Substitutions at the interface of a nanobody designed against Gp14

The starting design was a nanobody (VHH) modelled against a helical face of Gp14. Residues are numbered sequentially along each chain.

Target sequence: MTDSDFSELAARVDAVGQTMLRLIGHLEEQGCVDGVRFSQALRRFGAARRQLPDPIQARGGEVVLQMVQMLDEARSRR

Starting design: EVQLVESGGGLVQPGGSLTLSCAASGFDVMFNSMAWYRQAPGKKRELVAAILLFDIKLYMDSVKGRFTISRDNAKNSVYLQMNSLRAEDTAVYYCARLDDASEDGDSWGQGTLVTVSS

Here is the predicted structure of the unmutated complex.
Amino acid sequence: MTDSDFSELAARVDAVGQTMLRLIGHLEEQGCVDGVRFSQALRRFGAARRQLPDPIQARGGEVVLQMVQMLDEARSRR
Amino acid sequence: EVQLVESGGGLVQPGGSLTLSCAASGFDVMFNSMAWYRQAPGKKRELVAAILLFDIKLYMDSVKGRFTISRDNAKNSVYLQMNSLRAEDTAVYYCARLDDASEDGDSWGQGTLVTVSS
């Protein structure tokens, strides 16, 4: 992967992640999603993925847990 | 009222180091992609470094290995550690939210001047 390819992929991941944070927040505010239960489900998913033998997939588990932390923090600040 | 206050600039010799700080108010740096830009006299403002979601860090080629961007969510601040400074790094450095950086002039703070001179 070239530096240009990495930068483009990073920008796309950032855009999708930022969009997902905003979507989930909106759904929680509208009462469409129980945010606490959703965070619990994601935490279980992230923890399970962290235990996979493929290091790339395990790294994805850490990313999920970081997302959960952001969701929990955003909820606590509302 | 979104405010970004840059500090830490100064006069330094080639090869020296500086740490720039950016204190943010009116929004949380935790939930925003943040960037450092610089502008030398007579040149266009250019992106130096960005810190994205999940602390993904991007750097312009000429600063890779010398500069490190970081943030402290508890202090609501962003930093740029600049090492091995060169004369061509001389510029006014600006902190910005990445999403706002396409705006001309009106959304930028005062910046902090870095002068690298022997």
């Amino acid at each position: 992967m070239t530096d240009s390819d990495f930068s483009e992929l990073a920008a796309r991941v950032d855009a999708v992640g930022q969009t997902m944070l905003r979507l989930i927040g909106h759904l929680e505010e509208q009462g469409c999603v129980d945010g606490v239960r959703f965070s619990q489900a994601l935490r279980r998913f992230g923890a399970a993925r962290r235990q996979l033998p493929d290091p790339i997939q395990a790294r994805g588990g850490e990313v999920v847990l970081q997302m959960v932390q952001m969701l929990d923090e955003a909820r606590s600040r509302r | 009222e979104v405010q970004l206050v840059e500090s830490g600039g100064g006069l330094v010799q080639p090869g020296g180091s500086l740490t720039l700080s950016c204190a943010a108010s009116g929004f949380d740096v935790m939930f925003n992609s943040m960037a450092w830009y610089r502008q030398a006299p007579g040149k266009k403002r250019e992106l130096v470094a960005a810190i994205l979601l999940f602390d993904i860090k991007l750097y312009m080629d000429s600063v890779k290995g010398r500069f490190t961007i970081s943030r402290d969510n508890a202090k609501n601040s962003v930093y740029l550690q600049m090492n091995s400074l060169r004369a061509e790094d001389t510029a006014v450095y600006y902190c910005a939210r990445l999403d706002d950086a396409s705006e001309d002039g009106d959304s930028w703070g005062q910046g902090t001047l870095v002068t690298v001179s022997s």

All structures and effects were computational predictions, with nothing measured in the laboratory. In the binder's CDR1, D28 formed a salt bridge with target R77, M30 and F31 lay against target M70 and E73, and S33 hydrogen-bonded to target D14 and Q18. In CDR2, L52 met target A10 and D14, L53 and F54 flanked target M70, and L58 covered target F6 and S7. This design was the first parent.

After M to R at position 30 and F to V at position 54, the binder showed a large loss in predicted affinity and could not be placed reliably. Both original residues had touched target M70, and binder F54 also reached target V63, Q66 and M67, so lost nonpolar contact was a plausible cause.

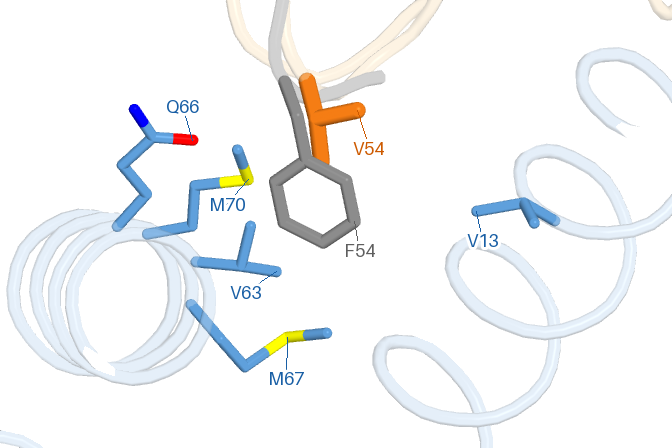
F to V at position 54, overlaid on the parent's pose near target V63, M67 and M70, with the old side chain gray, the new orange and target residues blue. Throughout, dashed lines are the polar contacts of just the one model drawn; the text follows the consensus of the predictions, so the two can differ.

The mutant with F to L at position 31 and S to L at position 33 was predicted to lose much of its affinity, and its pose was uncertain. Leucine cannot make the side-chain hydrogen bonds that serine offered target D14 and Q18, although neither substitution was tested alone.

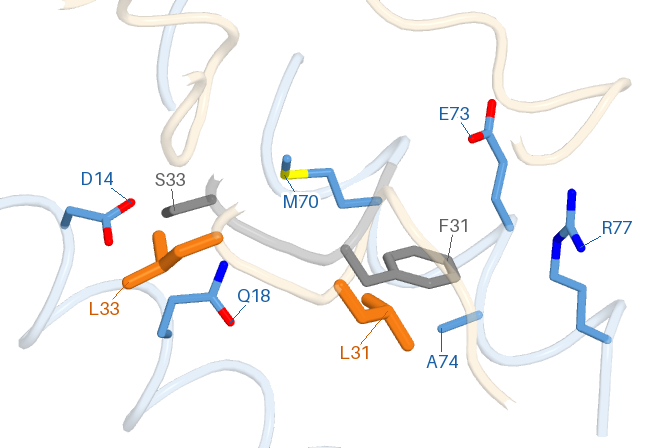
Leucine substitutions at positions 31 and 33, with target D14, Q18, M70 and E73.

F to L at position 31 with L to V at position 53 produced tighter predicted binding, and this mutant became the parent. Binder L31 retained target M70, E73 and A74 and added L21. Binder V53 kept the backbone hydrogen bond to target D14 while trading target Q18 and L21 for V13 and D14, and binder I56 also reached target V13. The acceptance of L31 here suggested that L33 had been the previous mutant's liability.

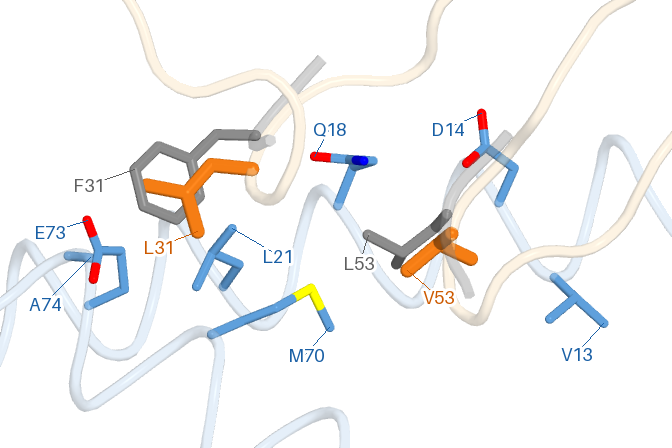
F to L at position 31 and L to V at position 53, with target V13, D14, L21 and M70.

L to R at position 52 with K to M at position 57 was strongly unfavorable for predicted binding, leaving no dependable pose. Binder L52 had rested on target A10 and D14, whereas K57 only grazed target F6. Arginine may have fitted poorly despite the nearby acid.

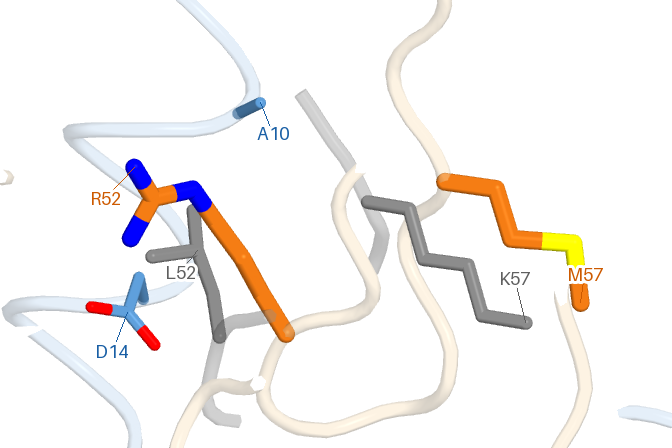
L to R at position 52 and K to M at position 57, with target A10 and D14.

S to G at position 33 with F to L at position 54 was flagged for a large predicted affinity loss. No clear binding mode emerged. Glycine removed the hydroxyl facing target D14 and Q18, and leucine probably filled less of the surface around target V13, V63 and M67.

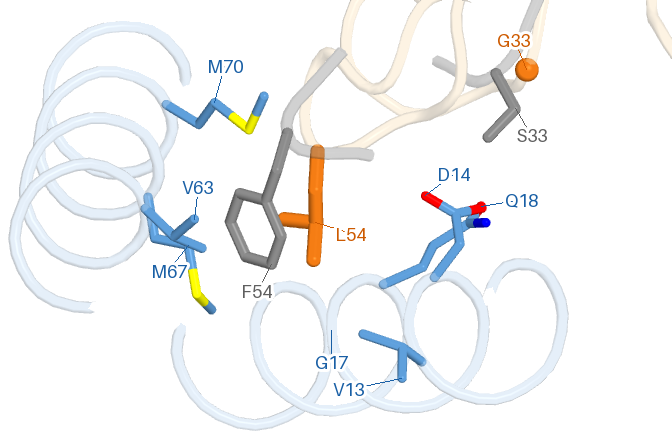
S to G at position 33 and F to L at position 54, with target D14, Q18, V63 and M67.

What M to L at position 30 and L to Y at position 98 produced was essentially unaltered predicted binding, so the parent was retained. Binder L30 kept target M70 and E73 but lost Q69, while binder Y98 only skimmed target A11 and D14. Both positions appeared to allow some variation.

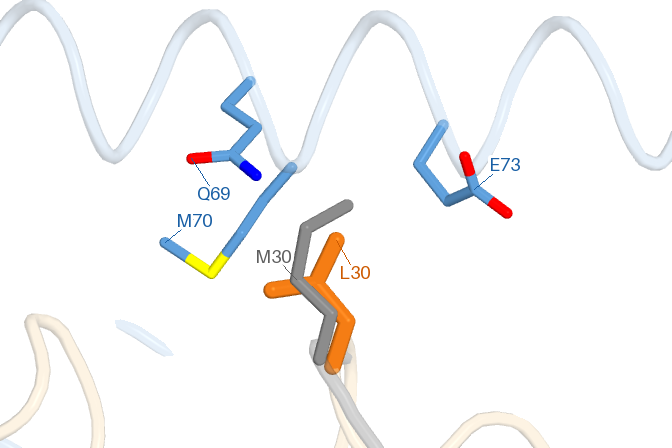
M to L at position 30, with target Q69, M70 and E73.

After L to W at position 31 and V to S at position 53, predicted affinity fell far below the parent's, and the complex was poorly defined. Tryptophan may have been too bulky beside target L21, M70 and A74, while serine offered little nonpolar surface to target V13 and M70.

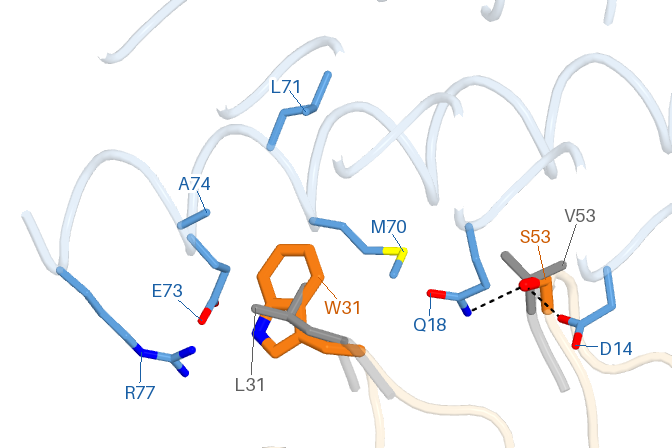
L to W at position 31 and V to S at position 53, with target D14, M70 and A74.

The mutant combining D to E at position 28, L to K at position 31 and V to R at position 53 lost predicted affinity heavily and had no reliable pose. The first substitution conserved the charge facing target R77. The other two put charges where aliphatic side chains had met target M70, probably making burial costly.

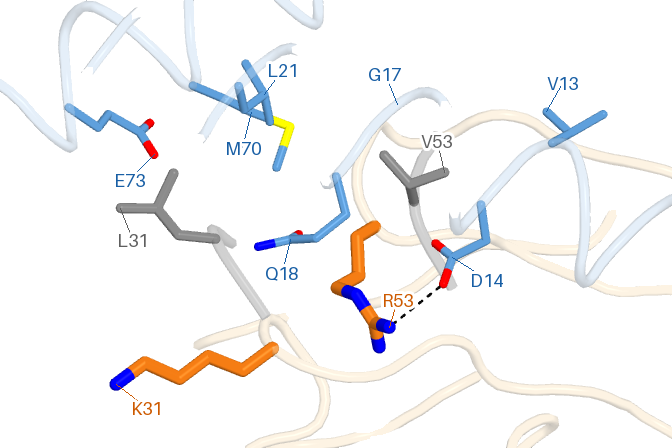
L to K at position 31 and V to R at position 53, with target V13, L21 and M70.

Compared with the parent, D to G at position 28, V to M at position 53 and E to S at position 103 produced tighter predicted binding, and all were carried forward. Binder M53 kept the backbone bond to target D14 and lay across target G17, Q18 and M70, where a flexible chain may suit the space left by glycine. Binder position 103 made no consistent contact before or after. The gain came despite losing the salt bridge to target R77 and the bond from binder S33 to target Q18. Relief of repulsion between binder D28 and target E73 may also have contributed.

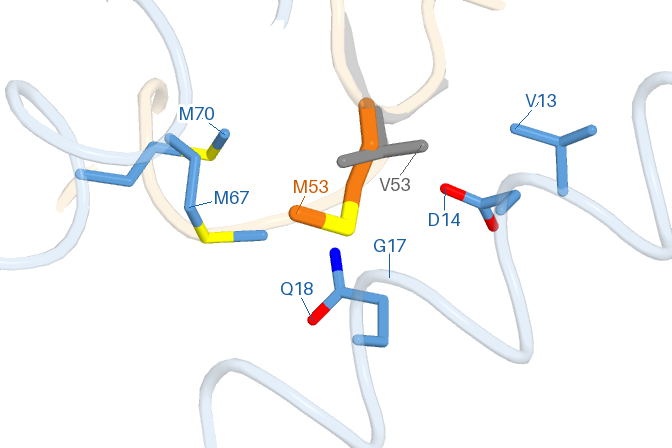
V to M at position 53, with target D14, G17, Q18 and M70.

F to W at position 54 with D to N at position 99 was favorable for predicted binding and gave the next parent. Binder W54 retained target V13, V63, Q66, M67 and M70, added G17, and hydrogen-bonded to the backbone of target V63, which an indole can do and a phenyl ring cannot. Binder M53 gained target M67, I56 lost target V13, and position 99 lost a marginal contact with target R22. Tryptophan seemed the likelier contributor but was not isolated.

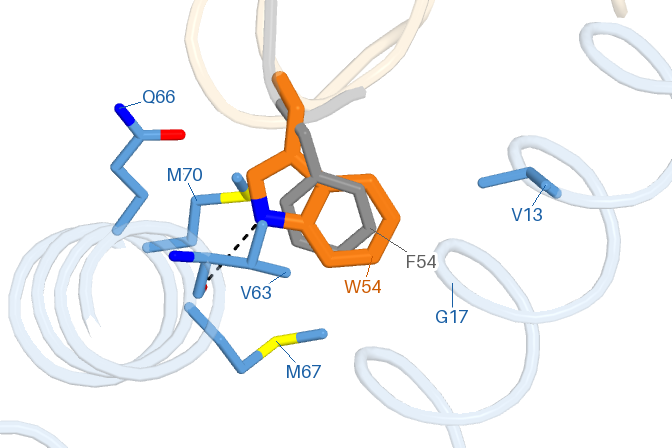
F to W at position 54, with target V13, G17, V63 and M67.

N to T at position 32 with L to Y at position 52 was flagged for a predicted loss of affinity. Binder Y52 kept target D14 but lost A10, suggesting that the ring fitted less well, while binder T32 remained peripheral. Binder L31 lost target L21 and binder L58 lost target S7. New contacts from binder I56 to target A10 and V13, and from the binder L31 backbone to target Q18, apparently did not compensate.

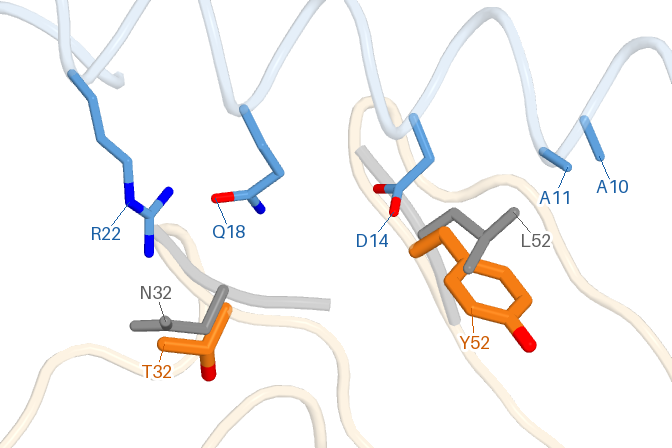
N to T at position 32 and L to Y at position 52, with target A10, D14 and Q18.

What G to D at position 28, M to L at position 53 and W to F at position 54 produced was much weaker predicted binding. These reversions restored the salt bridge to target R77, along with the like-charge approach to target E73. Binder L53 gained target L21 but lost M67 and M70, binder F54 lacked the bond to target V63, and binder L31 lost target L21 and E73. Central packing appeared to matter more than the salt bridge.

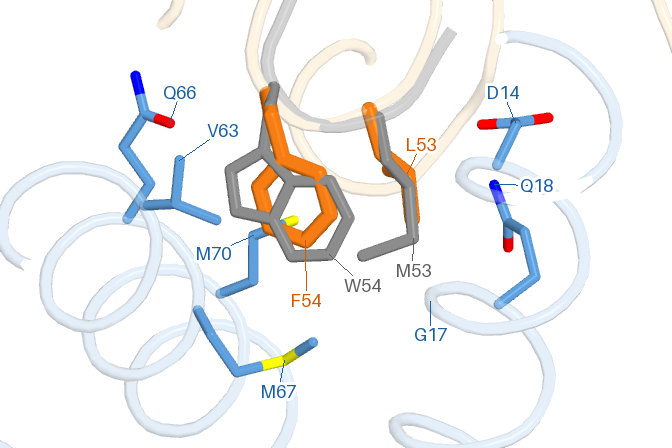
M to L at position 53 and W to F at position 54, with target D14, V63, M67 and M70.

After L to I at position 31, M to D at position 53 and L to Y at position 58, the binder showed a steep drop in predicted affinity and no settled orientation. Aspartate brought negative charge near target D14 and removed a nonpolar partner for target M67 and M70. This was a likely cause, though the other substitutions could have contributed.

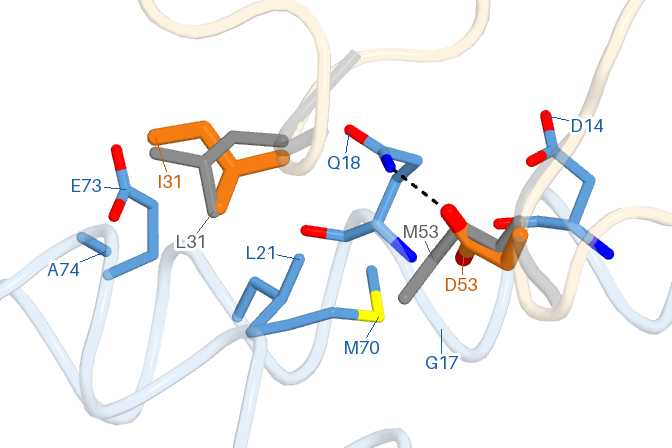
L to I at position 31 and M to D at position 53, with target D14, L21 and M70.

The mutant with G to W at position 28, S to L at position 33 and L to R at position 52 was predicted to lose affinity sharply and could not be positioned with confidence. Binder L33 and R52 had each appeared in an earlier severe loss, consistent with limited room around target D14.

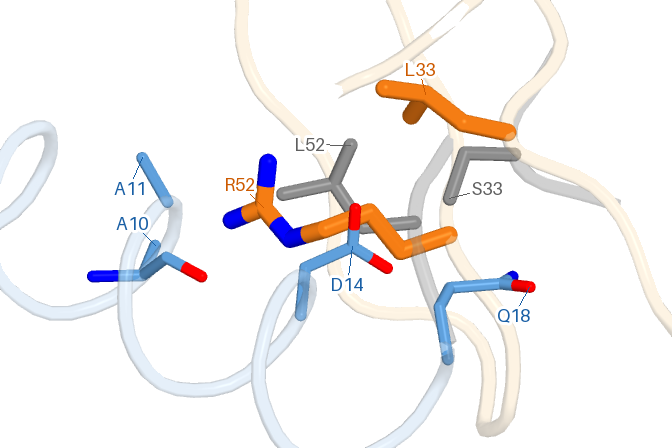
S to L at position 33 and L to R at position 52, overlaid on the parent's pose near target A10, D14 and Q18.

G to E at position 28, L to R at position 31 and K to M at position 57 produced far looser predicted binding than the parent. Binder E28 formed a salt bridge with target R77 but approached target E73. Binder R31 lost target L21 and brought positive charge near target R77, while binder M57 remained marginal. Binder M53 picked up target L21, but W54 lost target M70. The added charges may have disturbed the nonpolar center.

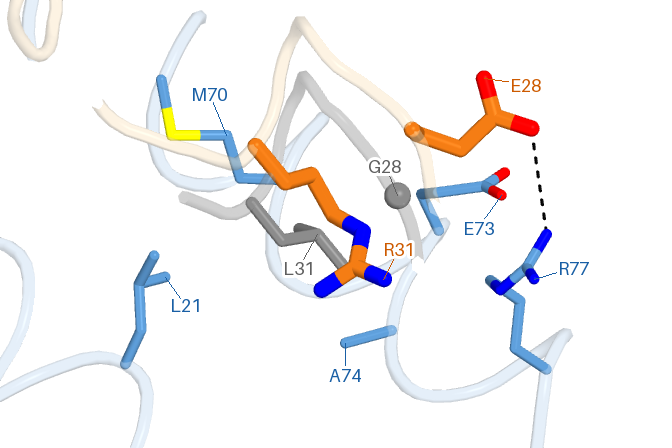
G to E at position 28 and L to R at position 31, with target L21, E73 and R77.

F to D at position 27 with L to Y at position 58 was unfavorable for predicted binding. Binder position 27 only brushed target R77 in either form, whereas Y58 gave up leucine's contacts with target F6 and S7. Binder L31 also lost target L21 and binder L52 lost target A10, suggesting a wider shift in fit.

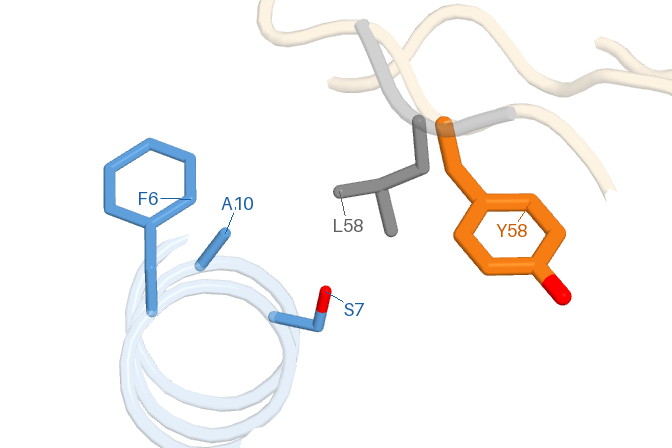
L to Y at position 58, with target F6, S7 and A10.

The best design overall was the mutant that introduced W54 and N99, which also carried G28, L31, M53 and S103. Its predicted binding was far better than the starting design's, and its interface was modelled with confidence.

Final design: EVQLVESGGGLVQPGGSLTLSCAASGFGVMLNSMAWYRQAPGKKRELVAAILMWDIKLYMDSVKGRFTISRDNAKNSVYLQMNSLRAEDTAVYYCARLNDASSDGDSWGQGTLVTVSS

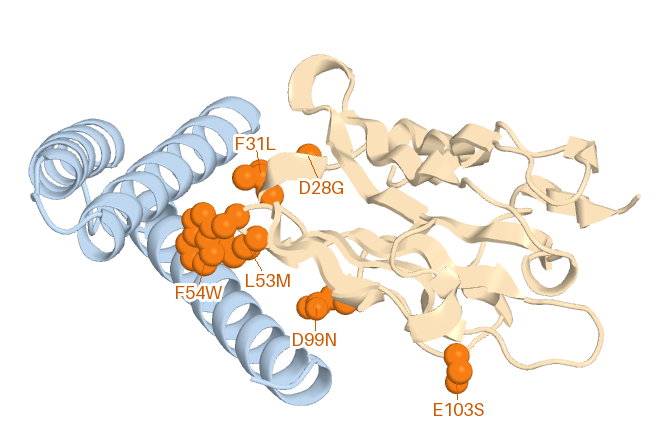
The final complex, with the target pale blue, the binder pale orange and side chains that differ from the start as orange spheres.

The predictions favored a nonpolar center around target M70: leucine at binder position 31, flexible methionine at 53, and tryptophan at 54, whose large ring could also hydrogen-bond to the backbone of target V63. Target D14 was best served by the binder's small polar S33, aliphatic L52 and the backbone of position 53. Binder L58 covered target F6 and S7, binder position 30 accepted methionine or leucine, and framework K64, never varied, paired with target D3. Because substitutions came in groups, the features to avoid were inferred: charge at binder positions 31 or 53, smaller side chains at 54, replacement of S33, bulkier residues at 52 or 58, and a salt bridge to target R77 at the expense of central packing.